The starting design is a 121-residue nanobody that sits against a mostly helical face of its target, a VRR-NUC domain-containing protein. Structures and changes in binding alike come from computation, and none has been measured at the bench.

Target sequence: MTPEKKVKQKVKKILKELSCYYCTPATGGYGFSGVPDFIVSYRGKFIGIECKANGNKPTALQEKNLNDIKNSLGQSLVVDETNVDMLECLILSSESNI

Starting nanobody: QVQLVESGGGLVQAGDSLRLSCAASGLTVSKFGVGWFRQAPGREREFVASISKDGNKAYGTDSVKGRFAISRDNAKNTMYLQMNSLKPEDTAVYYCAAVNLSKNGRLRAYWGQGTQVTVSS

Structure prediction before any mutation:
Amino acid sequence: MTPEKKVKQKVKKILKELSCYYCTPATGGYGFSGVPDFIVSYRGKFIGIECKANGNKPTALQEKNLNDIKNSLGQSLVVDETNVDMLECLILSSESNI
Amino acid sequence: QVQLVESGGGLVQAGDSLRLSCAASGLTVSKFGVGWFRQAPGREREFVASISKDGNKAYGTDSVKGRFAISRDNAKNTMYLQMNSLKPEDTAVYYCAAVNLSKNGRLRAYWGQGTQVTVSS
Repeated sequence: MTPEKKVKQKVKKILKELSCYYCTPATGGYGFSGVPDFIVSYRGKFIGIECKANGNKPTALQEKNLNDIKNSLGQSLVVDETNVDMLECLILSSESNI
Repeated sequence: QVQLVESGGGLVQAGDSLRLSCAASGLTVSKFGVGWFRQAPGREREFVASISKDGNKAYGTDSVKGRFAISRDNAKNTMYLQMNSLKPEDTAVYYCAAVNLSKNGRLRAYWGQGTQVTVSS
């Protein structure tokens, strides 16, 4: 199992514990490139999560997508093995839109 | 400089209760995502509980639901973990943590040094 896959599995576990909606956009040649690994709705907040490992950074295209989410008043997160444990605390700290 | 200091750990028997405290300085706990984590020997650090910034919603991992309760006192800038009905499998170093987002969307995390909780059978 690759280190990035381990990060993704930790994120998936956290999201299941949060009782949120999420999906993992698939790239079958029809969608946008560089979309976040997870698209999440939690208490009315739109959240995009990009997973990385081994010091890797988002690509320019991934960064553009994360910025577009942020500029659209969503939340953009980049998580890796050094900070994924804090993700649950961060998401739970978000205020409800409702 | 941010500092988180845990206290209240110790050696107890199964079924006992403990209350952990996490005193913060250099940050305001009501403005951060805050929570508790634990790490048992030979295991990865795991999430235990957290509370929302507005204090209206608390979460705990399944293994501690109904036994552990997180709270905070904004006037003392301190958060707490009330641990009831302790089991030997709760033995771990307990860490408090605070998190926010930087302007660039990166997670900034602050950790305490940890407090040992040991539950004997």

Residues are numbered sequentially along each chain, not by an antibody scheme. The nanobody's CDR3 residues Ala97, Val99 and Ala109, with framework Phe37 and Trp111, gather around target Met86, while its Leu101 and Leu107 meet target Leu90. CDR2 lies along target Cys89, Leu92 and Ser93, and framework Glu44 forms a salt bridge with target Lys10. This is the initial working design.

With Y59Q/A98R/G105R, predicted binding is reduced. In the working design, Tyr59 of CDR2 rests on target Leu92, and in CDR3 Ala98 grazes target Met86 and Gly105 the Ser76–Val78 strand. The variant cannot be placed reliably. Two arginines may crowd these small sites, but no single edit can be blamed.

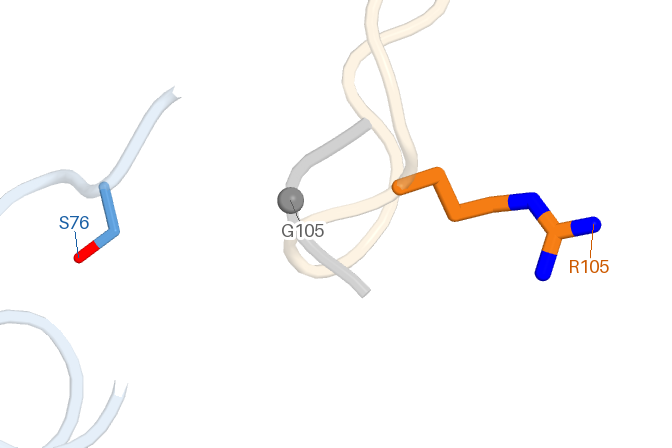
G105R is overlaid on the earlier pose near Ser76, with the old side chain gray, the new one orange and target residues blue. These views use one predicted model apiece and draw its polar contacts as dashes; the discussion ignores those that don't recur across predictions.

L101V improves predicted binding and enters the working design. The shorter CDR3 side chain keeps target Leu77 and Leu90 but gives up Gln75, and the nanobody's Glu44 salt bridge lapses. These losses do not explain the gain, though a compact valine may fit the nonpolar patch more easily.

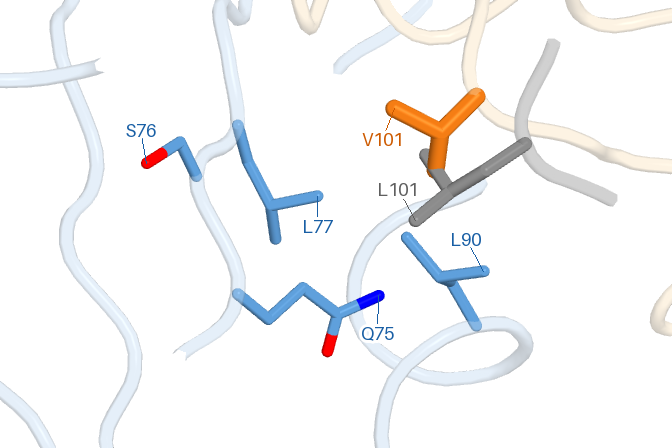
L101V is shown with target Gln75, Ser76, Leu77 and Leu90.

G33L/A58E/R106N brings a large improvement in predicted binding, and all three edits are carried forward. In CDR1, Leu33 lies against target Cys89, Leu90 and Ser93, a surface glycine hardly reached. In CDR2, Glu58 meets target Leu92 where alanine had no lasting contact, while CDR3 Asn106 largely gives up the arginine's hold on target Val78. The pose shifts: nanobody Arg45 gains a salt bridge with target Asp85, and nanobody Asn104 and Trp111 hydrogen-bond to target Asn67 and the Thr82 backbone, respectively. Better nonpolar coverage plausibly helps, but this design cannot apportion the credit.

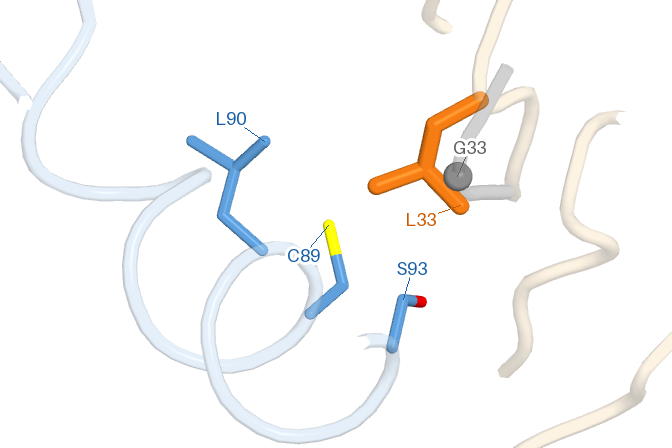
G33L is shown with target Cys89, Leu90 and Ser93.

Under G105L, predicted binding is sharply reduced. Gly105 of CDR3 makes a backbone-to-backbone hydrogen bond with target Val78; leucine loses it and leans on target Leu66. Nanobody Leu107 also comes off target Leu90. A side chain here probably stops the loop from lying close to the strand.

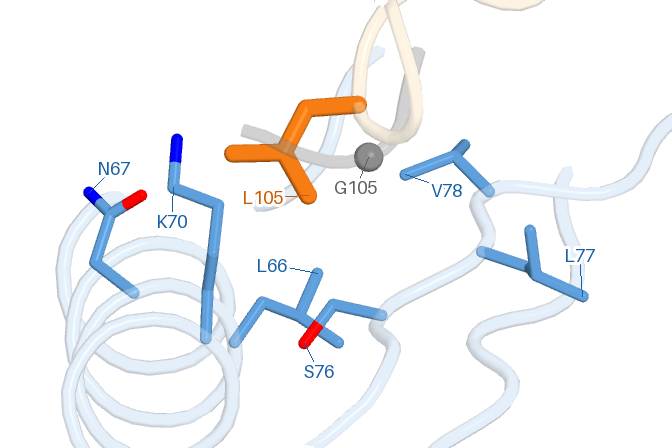
G105L appears among target Leu66, Asn67, Lys70 and Ser76–Val78.

E58Q/A97Y/N104H greatly reduces predicted binding. In the working design, Glu58 touches target Leu92, Ala97 skims target Met86, and Asn104 hydrogen-bonds to target Glu63 and Asn67. No dependable pose emerges for the variant. Tyrosine may be too large beside Met86, although the edits cannot be separated.

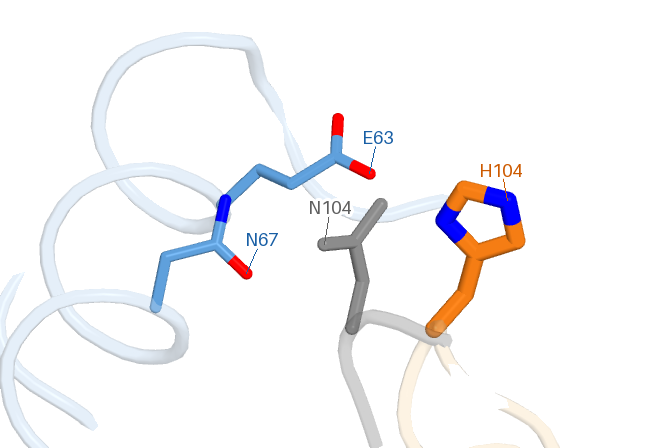
N104H is shown with target Glu63 and Asn67.

L107I leaves predicted binding essentially unchanged, so the working design keeps leucine. Isoleucine preserves this CDR3 position's contacts with target Asn83 and Leu90 and adds Leu77, while the hydrogen bonds from nanobody Asn104 and Trp111 disappear. The site seems to accept either branching pattern in a hydrophobic side chain of this size.

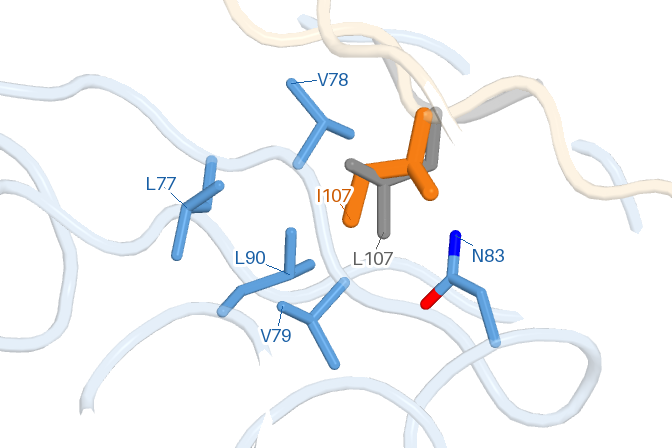
L107I appears with target Leu77–Val79, Asn83 and Leu90.

For Y59I/S102N/G105K, predicted binding is much reduced. In a shifted pose, CDR2 Ile59 settles on target Leu92 and Ser93, where tyrosine only brushed Leu92, and CDR3 Asn102 loses serine's faint contact with target Lys70. Lys105 gains a salt bridge with target Glu63 and a hydrogen bond to Asn67, but forfeits the backbone bond to Val78. That loss echoes G105L and may matter, though the other edits could contribute.

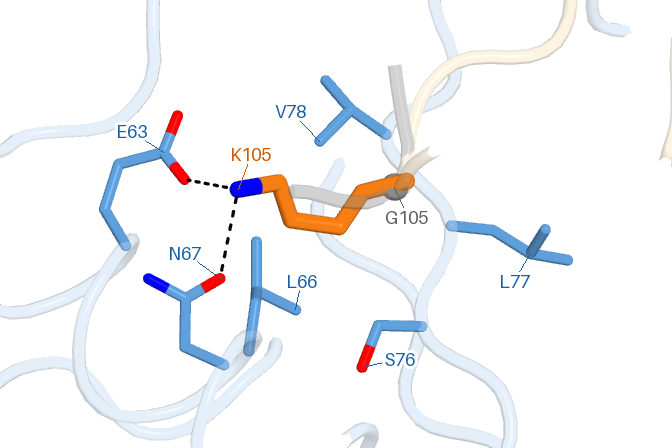
G105K is shown with target Glu63, Leu66, Asn67 and Ser76–Val78.

L33R reduces predicted binding by a wide margin. The CDR1 arginine hydrogen-bonds to target Ser93 but abandons leucine's packing against Cys89 and Leu90, and nanobody Val99 loses Leu90 too. A long, charged side chain appears poorly suited to this largely nonpolar spot.

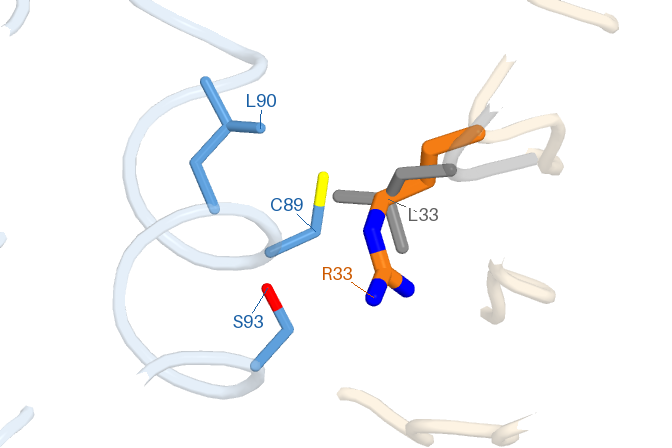
L33R is shown beside target Cys89, Leu90 and Ser93.

Predicted binding is reduced with L107A. Alanine still touches target Asn83 and adds a backbone hydrogen bond to it, but no longer reaches Leu90. Since both leucine and isoleucine do, covering Leu90 is probably what this position contributes.

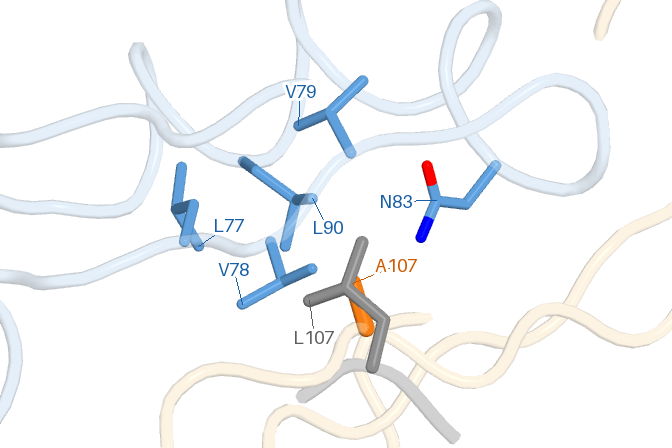
L107A appears with target Leu77–Val79, Asn83 and Leu90.

L33M also reduces predicted binding. Methionine keeps target Cys89 and Leu90 but lets go of Ser93, and nanobody Val99 slips off Leu90. It fares better than arginine, suggesting that nonpolar character helps and that leucine's branched shape fits best.

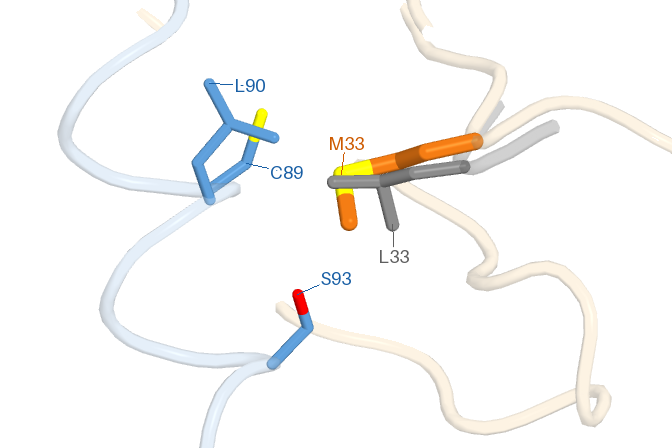
L33M is shown against target Cys89, Leu90 and Ser93.

With the CDR2 edits S50L/D54N/Y59F, predicted binding is strongly reduced. Leu50 presses on target Cys89 and Ser93, which serine only skimmed, and Asn54 reaches target Glu95, unlike the aspartate. Phe59 loses tyrosine's light contact with target Leu92. Elsewhere, the nanobody loses its Arg45 salt bridge, Phe47's contact with target Glu88 and Val99's with Leu90. Extra bulk at position 50 might lever the framework away, but that edit is not isolated.

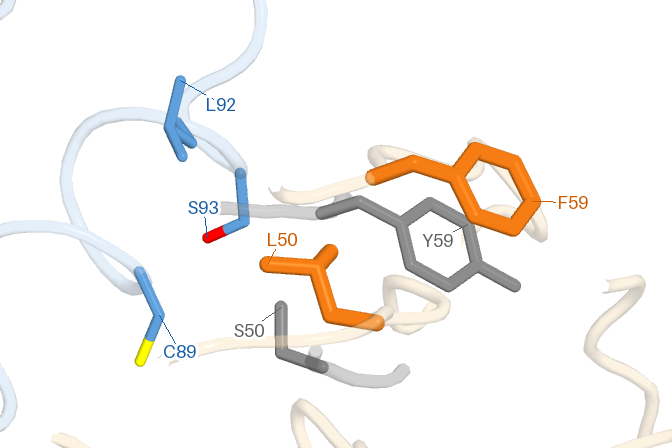
S50L and Y59F are shown with target Cys89, Leu92 and Ser93.

L33A gives a large reduction in predicted binding. Alanine only grazes target Cys89 and Ser93 and misses Leu90, and the nanobody's Arg45 salt bridge and Trp111 hydrogen bond both go. This single edit supports the view that Leu33 contributed to the earlier three-edit gain by filling space over the helix.

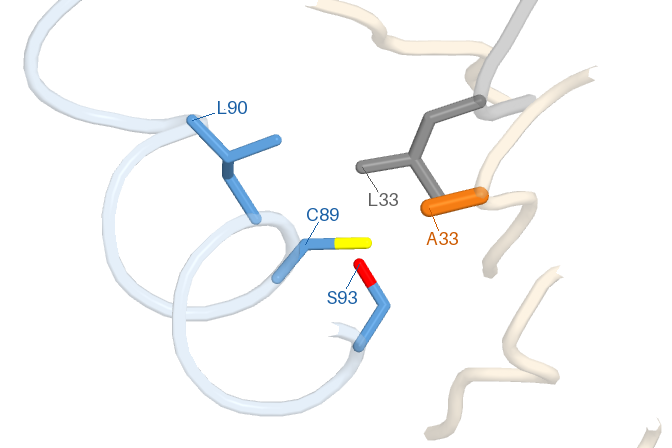
L33A appears beside target Cys89, Leu90 and Ser93.

Predicted binding is greatly reduced by E58K. The CDR2 lysine makes no persistent contact, and neighboring Tyr59 takes the glutamate's place against target Leu92. Positive charge may be unwelcome near target Arg43, but the working design has no salt bridge there, so that explanation is tentative.

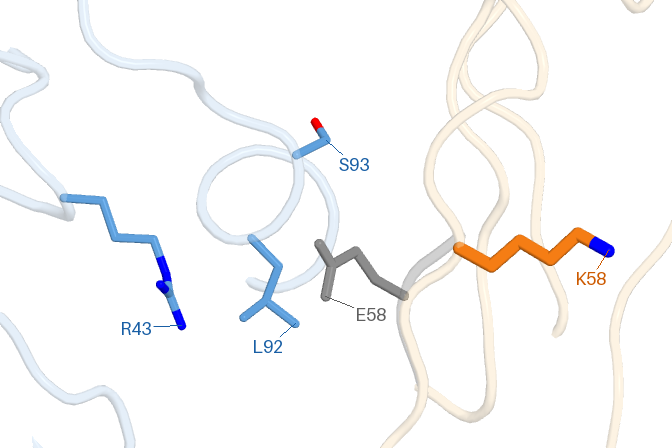
E58K is shown with target Arg43, Leu92 and Ser93.

K53Q improves predicted binding and joins the working design. The CDR2 lysine had no stable partner, whereas glutamine hydrogen-bonds to the backbone of target Asn97. Its neutral amide likely suits the exposed backbone of this terminal loop. Nanobody Asn104 loses its bond to target Asn67, which suggests that bond is dispensable.

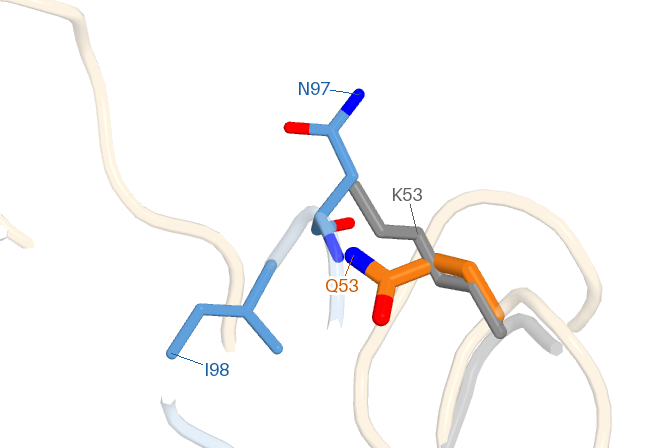
K53Q is shown with target Asn97 and Ile98.

For L33S/S52T/D54A, predicted binding is severely reduced. The edits remove Leu33 from target Cys89, Leu90 and Ser93 and replace two CDR2 residues that lightly touch target Ser96. The variant's placement is too uncertain to read contacts from. Given L33A, the small, polar serine is a plausible cause, though not a proven one.

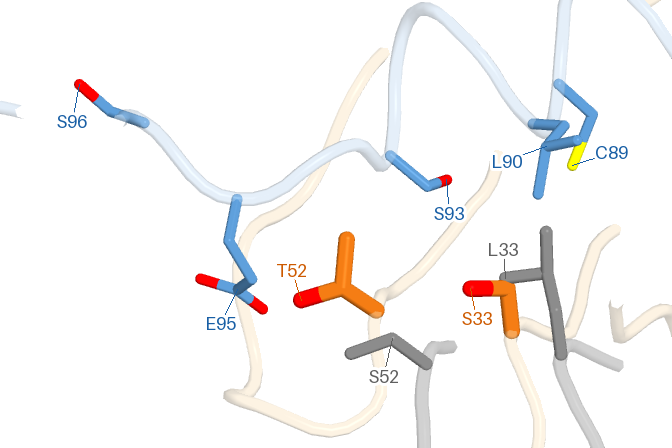
L33S and S52T appear with target Cys89, Leu90, Ser93, Glu95 and Ser96.

V99Q reduces predicted binding substantially. The CDR3 valine spans target Met86 and Leu90; glutamine stays on Met86 and hydrogen-bonds to its backbone, but loses Leu90. Nanobody Asn56 and Val101 also release target Ser96 and Ile98, respectively. The new bond apparently cannot pay for placing a polar group in the hydrophobic center.

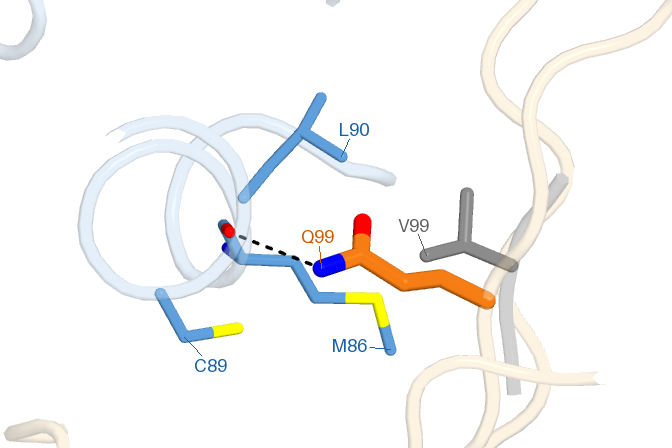
V99Q is shown with target Met86, Cys89 and Leu90.

With L33N/S52E/A97L, predicted binding is again much reduced. Asparagine replaces the leucine over target Cys89 and Leu90, while larger residues replace Ser52 near target Ser96 and Ala97 near target Met86. No trustworthy pose results. A polar residue at 33 would be expected to hurt, but crowding at the other sites is also possible.

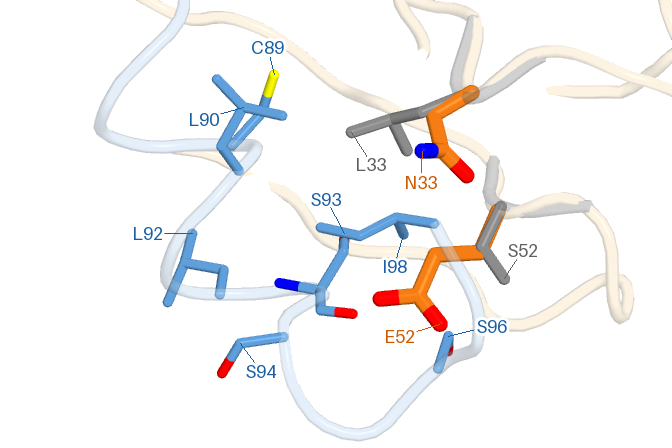
L33N and S52E are overlaid on the earlier pose near target Cys89, Leu90, Leu92–Ser94, Ser96 and Ile98.

S50G causes a large reduction in predicted binding. The CDR2 serine only brushes target Cys89 and Ser93, and glycine makes no steady contact, yet the effects spread. Nanobody Tyr59 replaces Glu58 at target Leu92, Lys57 pairs with target Glu95, and Asn56 and Val101 lose their holds on the target's tail. Serine may help keep CDR2 in shape, since its direct contacts hardly explain so large a change.

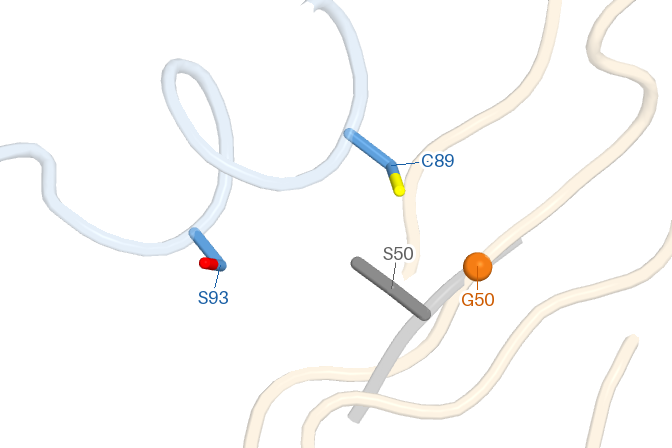
S50G is shown with target Cys89 and Ser93.

The best design overall carries G33L/K53Q/A58E/L101V/R106N. Its predicted binding is greatly improved over the start, and its interface is modelled with confidence.

Final nanobody: QVQLVESGGGLVQAGDSLRLSCAASGLTVSKFLVGWFRQAPGREREFVASISQDGNKEYGTDSVKGRFAISRDNAKNTMYLQMNSLKPEDTAVYYCAAVNVSKNGNLRAYWGQGTQVTVSS

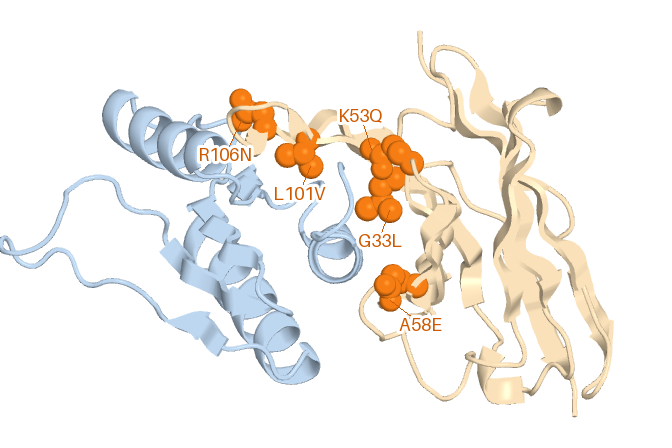
The final complex shows the target in pale blue and the nanobody in pale orange, with side chains that differ from the start as orange spheres.

The predictions favor a binder that covers target Met86, Cys89, Leu90 and Leu77 with well-fitted hydrophobic side chains: leucine at nanobody position 33, valine at 99 and 101, and leucine or isoleucine at 107. Framework Phe37, Phe47 and Trp111 extend that cover along the helix, flanked by salt bridges from nanobody Glu44 and Arg45 to target Lys10 and Asp85, respectively. They also favor glycine at 105 for backbone pairing with target Val78, serine at 50, glutamate at 58 beside target Leu92, and glutamine at 53 to meet the backbone of target Asn97.

They disfavor polar or charged residues at 33 and 99, shrinking 33, 50 or 107, a bulky side chain at 105, and lysine at 58. Enlarging 50 or 97 is suspect too, though it was tested only in combination. In these models, a new hydrogen bond or salt bridge does not make up for uncovering Leu90 or losing the backbone bond to Val78.